# Reshaping a nanobody interface with a YgiT-type zinc finger protein

The starting design was a nanobody (VHH) that sat against a YgiT-type zinc finger protein from Moorella, using all three CDR loops and part of its framework.

Target sequence: MGGSQVKRYCYWCDKDVDYRTVEKVATVEIRGVRVAYPAKIALCCECGKEIYVPGFDDANIENAQRAYREKVEKGYA

Starting nanobody: QVQLVESGGALVQPGGSLRLSCAASGFPVGVVSMRWYRQAPGKEREWVAGMDRYLGSTSYEDSVKGRFTISRDDARNTVYLQMNSLKPEDTAVYYCNVAQSRKYWGQGTQVTVSS

Predicted starting complex, target first:
Amino acid sequence: MGGSQVKRYCYWCDKDVDYRTVEKVATVEIRGVRVAYPAKIALCCECGKEIYVPGFDDANIENAQRAYREKVEKGYA
Amino acid sequence: QVQLVESGGALVQPGGSLRLSCAASGFPVGVVSMRWYRQAPGKEREWVAGMDRYLGSTSYEDSVKGRFTISRDDARNTVYLQMNSLKPEDTAVYYCNVAQSRKYWGQGTQVTVSS
């Protein structure tokens, strides 16, 4: 019914697959400042490995950069 | 604003080694899954190696397994491809990119393996 999503290519399975989304807090170092940000990650339902879904990387980059800006603006970096 | 700059390509003899660099600006490389691709003349661009963000695992196309190693240096915001035991069929322009994104292709770096 609703909730179906477009399949995406999995390099490891060499075919288009269903995927599940994992959302978790990740950390990264930006210009020497370690920040935490909400990360959105797509996992292949067949092999469990990370795959590419349009828009996920852009969202993760934006969230990490926002976390960096907020941390340095507060002066606690 | 987002840029990826590949470097390190050269002409080498069969059996030689090279280390390619992919310097990123405009985003932290540790936030995304990074991939190396290559394109030989007259052929389509093909995946070579990848580094997955979530699982921290690396993966390789069968023909380069055991010879190529992908790595990342977050302090330098750079991804590397160490290429050992090079063969003539490794001759190609090598590109790095964010997974399969079409938005961030750089100019590539030419690797030529010839005696």
């Amino acid at each position: 019914m609703g909730g179906s999503q477009v399949k995406r290519y999995c390099y490891w399975c060499d075919k288009d697959v269903d995927y599940r989304t994992v959302e978790k807090v990740a950390t990264v170092e930006i210009r020497g400042v370690r920040v935490a940000y909400p990360a959105k990650i797509a996992l292949c339902c067949e092999c469990g490995k990370e795959i590419y879904v349009p828009g996920f990387d852009d969202a993760n980059i934006e969230n990490a950069q926002r976390a960096y800006r907020e941390k340095v603006e507060k002066g606690y970096a | 604003q987002v840029q990826l700059v590949e470097s390190g390509g050269a002409l080498v003899q069969p059996g030689g080694s090279l280390r390619l660099s992919c310097a990123a600006s405009g985003f932290p490389v540790g936030v995304v899954s990074m991939r190396w691709y290559r394109q030989a003349p007259g052929k389509e661009r093909e995946w070579v190696a990848g580094m997955d963000r979530y699982l921290g695992s690396t993966s390789y196309e069968d023909s380069v397994k055991g010879r190529f190693t992908i790595s990342r240096d977050d302090a330098r915001n750079t991804v590397y491809l160490q290429m050992n035991s090079l063969k003539p069929e490794d001759t190609a322009v090598y590109y790095c990119n964010v997974a399969q994104s079409r938005k961030y292709w750089g100019q590539g770096t030419q690797v030529t393996v010839s005696s």

Residues are numbered sequentially along each chain, not by an antibody scheme. All structures, and all verdicts on whether binding rose, fell or held, were computed rather than measured.

CDR1 laid Phe27, Pro28, Val31 and Val32 over a largely hydrophobic patch that included target Val28, Ile30 and Ile61. CDR2 gathered around target Glu50, which formed a salt bridge with binder Arg53 but also lay near the like charge of binder Asp52. Framework Trp47 rested on target Tyr11 and Trp12, while CDR3 met target Tyr52 and Asp57.

## Around the target's Glu50 and Asp57

The Asp52→Val variant was expected to be a weaker binder than the starting design. It removed the negative charge near target Glu50, which might seem helpful, but the complex could no longer be modelled reliably. That left no new contacts to explain the decline.

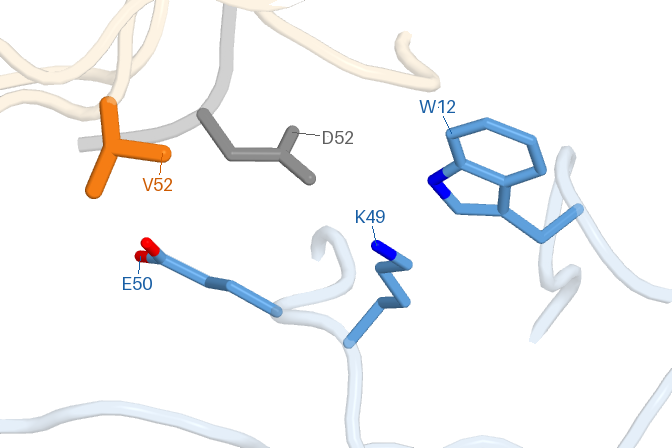
Asp52→Val near target Trp12, Lys49 and Glu50, with the old side chain in gray, the new one in orange and target residues in blue. Only one of the repeated predictions is pictured each time, with dashes for its possible hydrogen bonds; the discussion ignores those that don't recur across predictions.

Tyr54→Met left predicted binding about the same and was not kept. Tyrosine had covered target Val22, Lys24, Ile41 and Leu43 and made a backbone hydrogen bond to Glu50. Methionine retained only Lys24 and Ile41, suggesting that partial coverage sufficed in this setting.

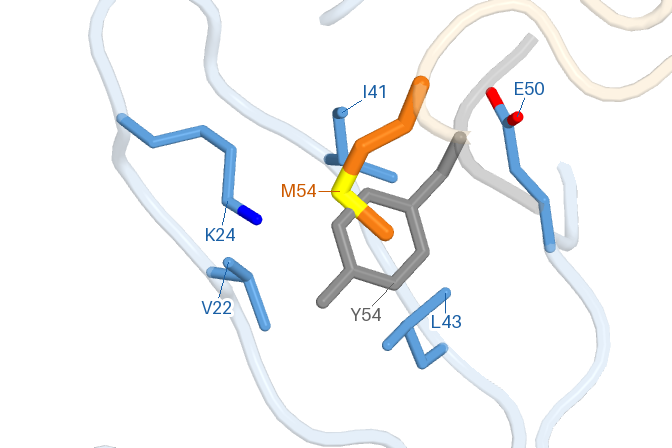
Tyr54→Met among target Val22, Lys24, Ile41, Leu43 and Glu50.

Val32→His was predicted to diminish binding. Valine had nestled against target Asp57 and Ile61, whereas the variant had no dependable placement. A larger, more polar ring may fit poorly against this helix.

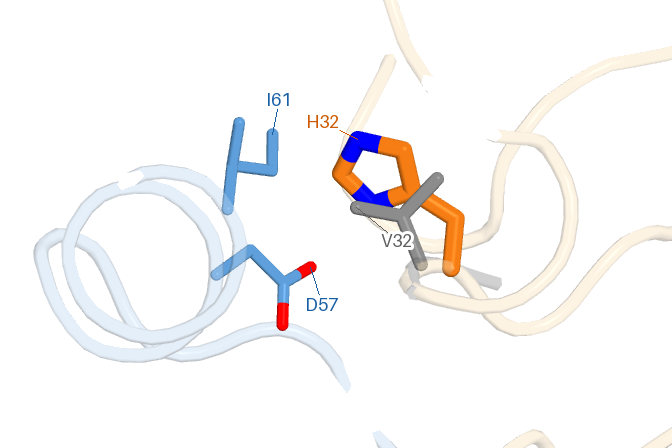
Val32→His beside target Asp57 and Ile61.

With Ser33→Met, binding was expected to hold steady, so serine stayed. Its hydrogen bond to target Glu50 gave way to methionine packing along Glu50, Ile51 and Tyr52, apparently an even trade.

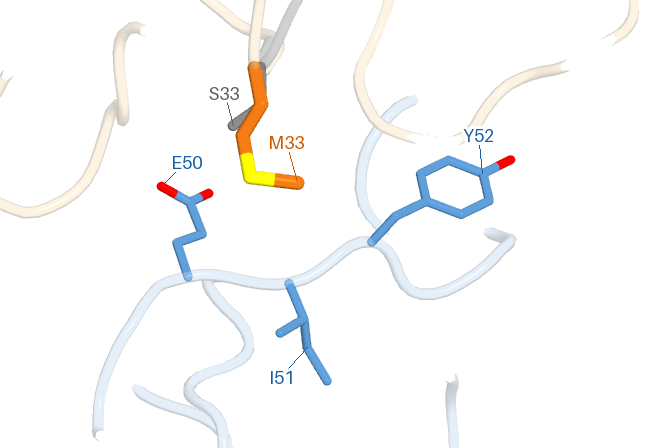
Ser33→Met with target Glu50, Ile51 and Tyr52.

Val98→His was predicted to boost binding, and this variant became the current lead. Valine had simply leaned on target Asp57; histidine kept that contact and added a hydrogen bond. Giving the acidic residue a polar partner probably accounted for the gain. The same substitution had fared differently at binder position 32, so nearness to Asp57 was not enough by itself.

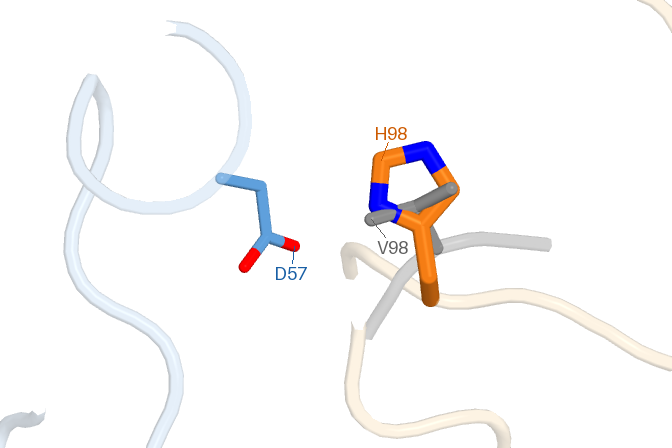
Val98→His next to target Asp57.

Asp52→Glu made little difference to predicted binding and was set aside. Aspartate had pressed against target Glu50 despite their shared charge, while the longer glutamate only grazed it. Any relief from repulsion may have been offset by lost packing.

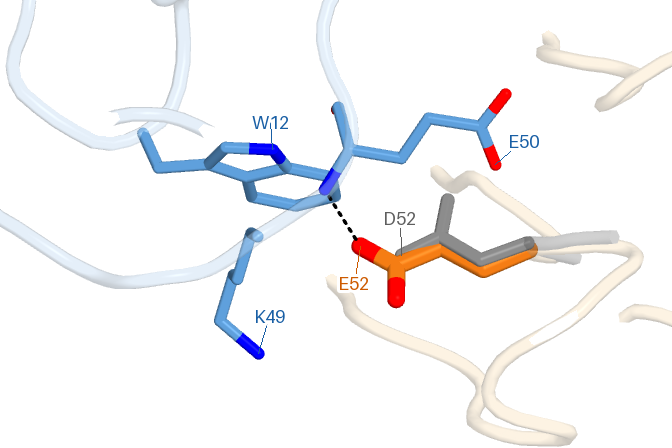
Asp52→Glu near target Trp12, Lys49 and Glu50.

## Across the three CDR loops

Arg53→Ser/Leu55→Gly/Gln100→Met was expected to bind about as well as the current lead and was not adopted. Ser53 hydrogen-bonded to target Glu50 but gave up arginine's salt bridges to Glu50 and Asp57. Binder position 55 had no lasting contact either way, and Met100 exchanged packing against target Tyr9 and Tyr11 for a backbone hydrogen bond to Tyr11. The salt bridges thus seemed replaceable, at least in this combination.

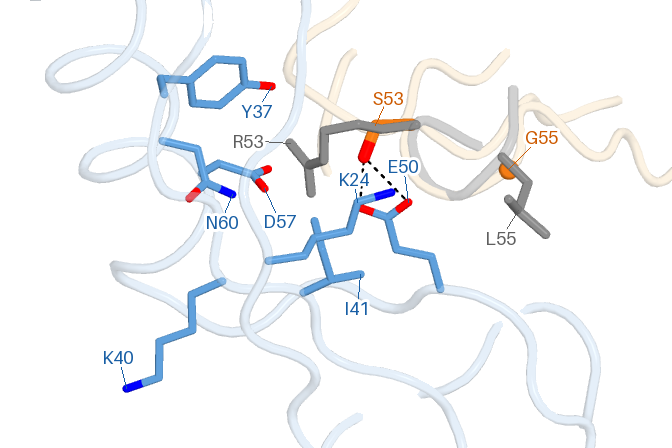
Arg53→Ser and Leu55→Gly, with target residues including Lys24, Glu50 and Asp57.

Gly26→Glu/Arg53→His/Ser101→Thr was expected to be a stronger binder, and all three changes joined His98 in the current lead. Glu26 made a backbone hydrogen bond to target Gln65, which glycine had only brushed. His53 lost the salt bridges but kept the backbone bond to target Glu50, and Thr101, like serine, hardly reached target Tyr52. Elsewhere, binder Leu55 engaged target Glu50, and binder Ser59 hydrogen-bonded to target Lys49. No single change could be credited.

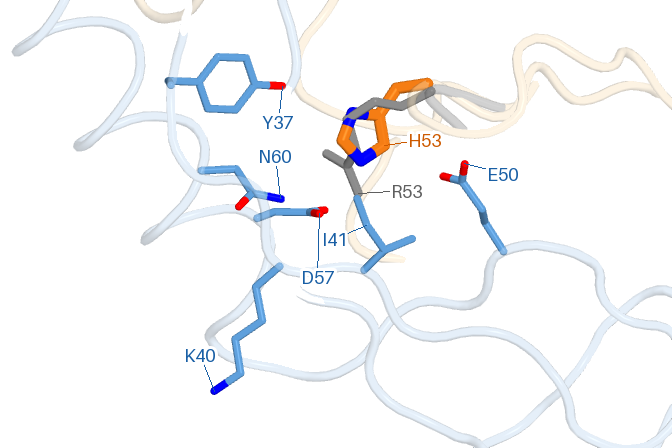
Arg53→His, with target residues including Tyr37, Glu50 and Asp57.

For Pro28→His/Ser59→Trp/Gln100→Lys, predicted binding fell sharply. His28 left proline's partners, target Ile30 and Gln65, for Val28 and the Glu29 backbone. Trp59 reached target Tyr11 but surrendered serine's contacts with Trp12 and Lys49. Lys100 kept only a faint touch on target Tyr52, where glutamine had lain against both Tyr11 and Tyr52. Binder Ser33 and Arg35 also lost their hydrogen bonds to target Glu50, so the cost may have been spread across the interface.

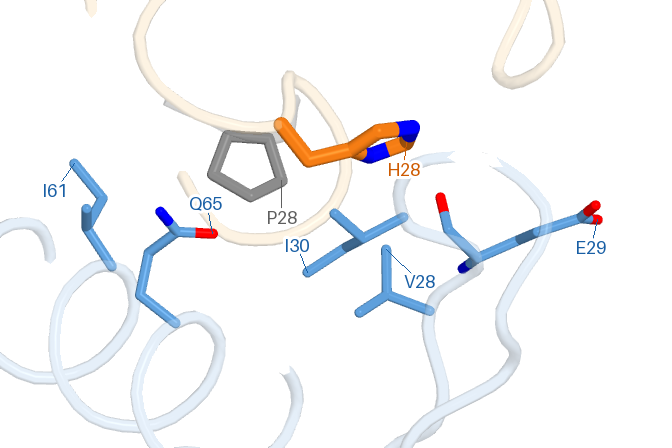
Pro28→His beside target Val28, Glu29, Ile30, Ile61 and Gln65.

Asp52→Asn/His98→Tyr/Gln100→Tyr was predicted to diminish binding. Asn52 shed the like charge and bonded to the backbone of target Glu50. Tyr98 hydrogen-bonded to target Asp58 instead of Asp57, Tyr100 reached target Pro54, and both made backbone bonds to target Tyr52. However, the nanobody shifted, and its Ser33 and Arg35 lost their bonds to Glu50. Attractive local contacts apparently did not repay that disturbance.

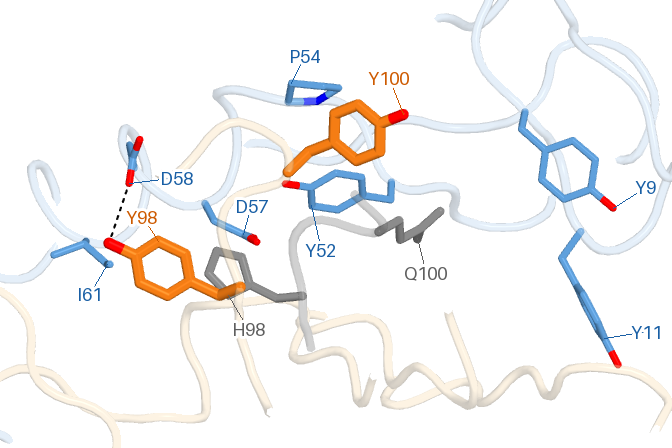
His98→Tyr and Gln100→Tyr, with target residues including Tyr52, Pro54, Asp57 and Asp58.

## CDR2, the Glu50 loop and the neighboring strands

Asp52→Tyr was expected to give a weaker binder. The ring removed the charge near target Glu50 and added contact with target Trp12, but binder Leu55 lost its packing and backbone bond with Glu50. The extra bulk may have dislodged this neighbor.

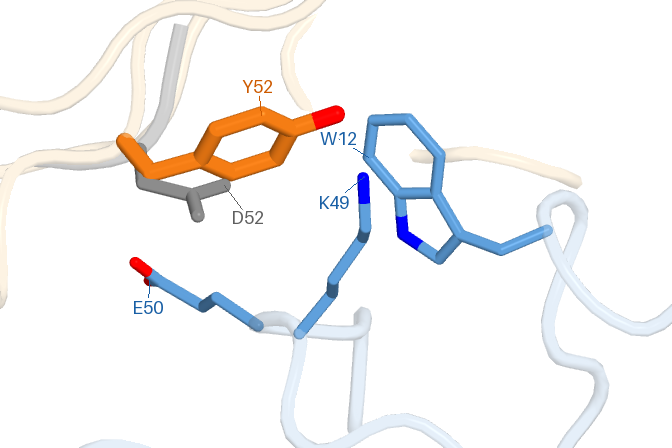
Asp52→Tyr near target Trp12, Lys49 and Glu50.

His53→Lys was predicted to boost binding greatly and was carried into the current lead. Lysine preserved the backbone bond to target Glu50 and added a hydrogen bond to the backbone of target Thr27. Binder Tyr54 gained bonds to target Lys24 and Tyr37, although the link between binder Glu26 and target Gln65 disappeared. No salt bridge was modelled for Lys53, so the benefit plausibly came from a long, flexible donor reaching the strand and settling CDR2 against it.

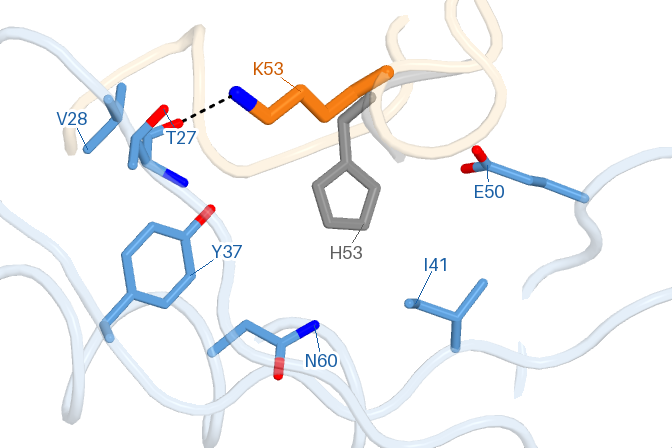
His53→Lys, with target residues including Thr27, Tyr37 and Glu50.

A much weaker binder was expected from Gly30→Ser/Asp52→Glu/Lys53→Ser. Binder position 30 remained peripheral. Glu52 stayed near target Glu50 but lacked the hydrogen bond that Asp52 now made to target Tyr11. Ser53 did not reach target Thr27, and binder Tyr54 lost its bond to target Tyr37. Together, the changes appeared to loosen the network around CDR2.

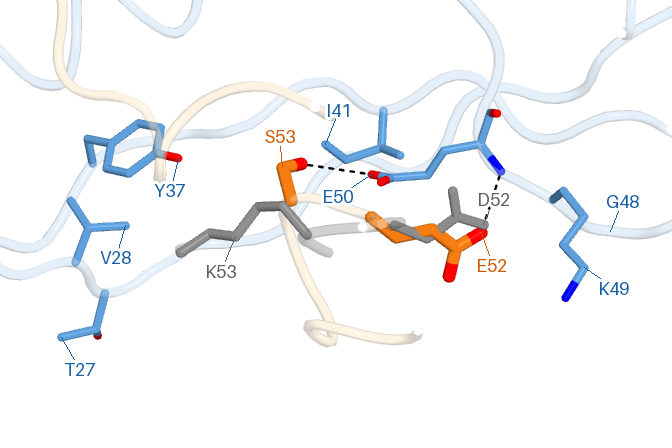
Asp52→Glu and Lys53→Ser, with target residues including Thr27, Tyr37 and Glu50.

Asp52→Glu/Leu55→Gly/Gln100→Met was predicted to diminish binding severely. In the current lead, Asp52 bonded to target Tyr11 and Glu50, Leu55 lay against target Leu43, Lys49 and Glu50, and Gln100 met target Tyr52. The variant could not be positioned with confidence, so its contacts were unknown. Each change had appeared earlier in a neutral variant, but Asp52 and Leu55 had since gained contacts and perhaps had more to lose.

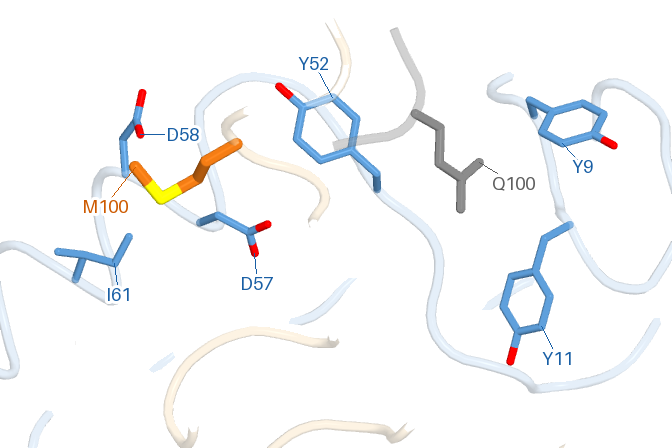
Gln100→Met, with the variant laid onto the earlier design's pose, near target residues including Tyr9, Tyr11 and Tyr52.

The Arg35→His/Asp52→Glu/Tyr54→Leu variant was expected to bind far more weakly. His35 touched target Trp12 in place of arginine's contacts with Tyr11 and the Glu50 backbone, and Glu52 again missed target Tyr11. Leu54 still met target Lys24 and Ile41 but lost Ala26, Tyr37 and Ala39. Binder Lys53 traded target Thr27 for a salt bridge with Glu50, which evidently did not compensate.

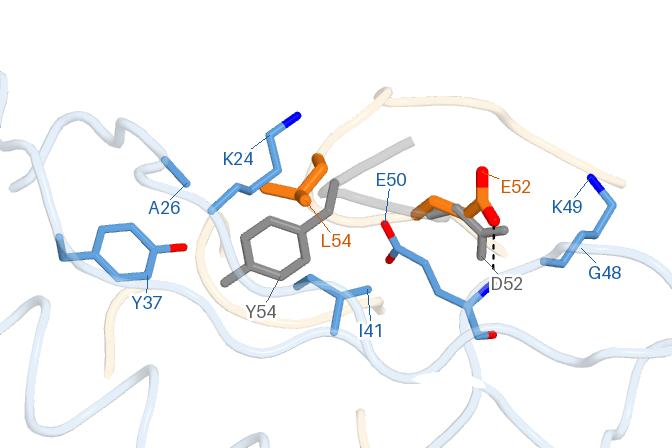
Tyr54→Leu and Asp52→Glu, with target residues including Lys24, Tyr37, Ile41 and Glu50.

Lys53→Ser alone was predicted to diminish binding, so lysine stayed. The short serine bonded to target Glu50 rather than Thr27, and binder Tyr54 lost its hydrogen bonds to target Lys24 and Tyr37. This supported the idea that lysine helped position its neighbor. The decline was smaller than with Gly30→Ser/Asp52→Glu/Lys53→Ser, implying that one or both of the accompanying changes had added to that loss.

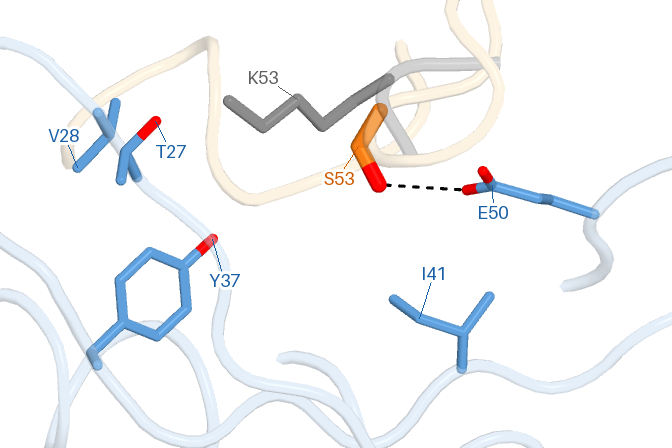
Lys53→Ser among target Thr27, Val28, Tyr37, Ile41 and Glu50.

## The interface as a whole

The best design carried Gly26→Glu/Arg53→Lys/Val98→His/Ser101→Thr. It was expected to be a much stronger binder than the start, and its interface was modelled with confidence.

Final nanobody: QVQLVESGGALVQPGGSLRLSCAASEFPVGVVSMRWYRQAPGKEREWVAGMDKYLGSTSYEDSVKGRFTISRDDARNTVYLQMNSLKPEDTAVYYCNHAQTRKYWGQGTQVTVSS

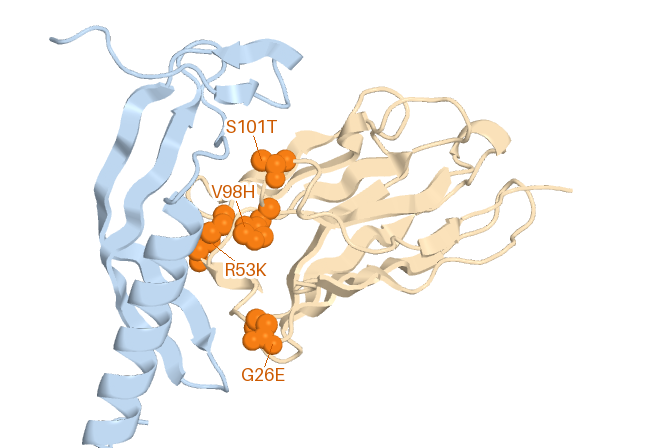
The whole final complex, with the target in pale blue, the binder in pale orange and side chains that differ from the start as orange spheres.

The predictions favored a binder that surrounded target Glu50 with hydrogen bonds, from Ser33, Arg35 and CDR2 residues 52 to 55, without needing a salt bridge to it. The clearest individual preferences were lysine at binder position 53, reaching the target Thr27 backbone, and histidine at 98, bonding to target Asp57. Nothing tried bettered aspartate at binder position 52, despite its charge. Tyrosine at 54 covered the target strands broadly, although methionine was tolerated in the starting design.

Around this center, the favored design kept Phe27, Pro28, Val31 and Val32 on the target's hydrophobic patch, Leu55 against target Leu43, Trp47 on target Tyr11 and Trp12, and Ala99 and Gln100 beside target Tyr52. The predictions argued against valine or tyrosine at binder position 52, histidine at 32, and shortening Lys53 to serine. They also disfavored combinations that gained new contacts while giving up the hydrogen bonds from both Ser33 and Arg35 to target Glu50.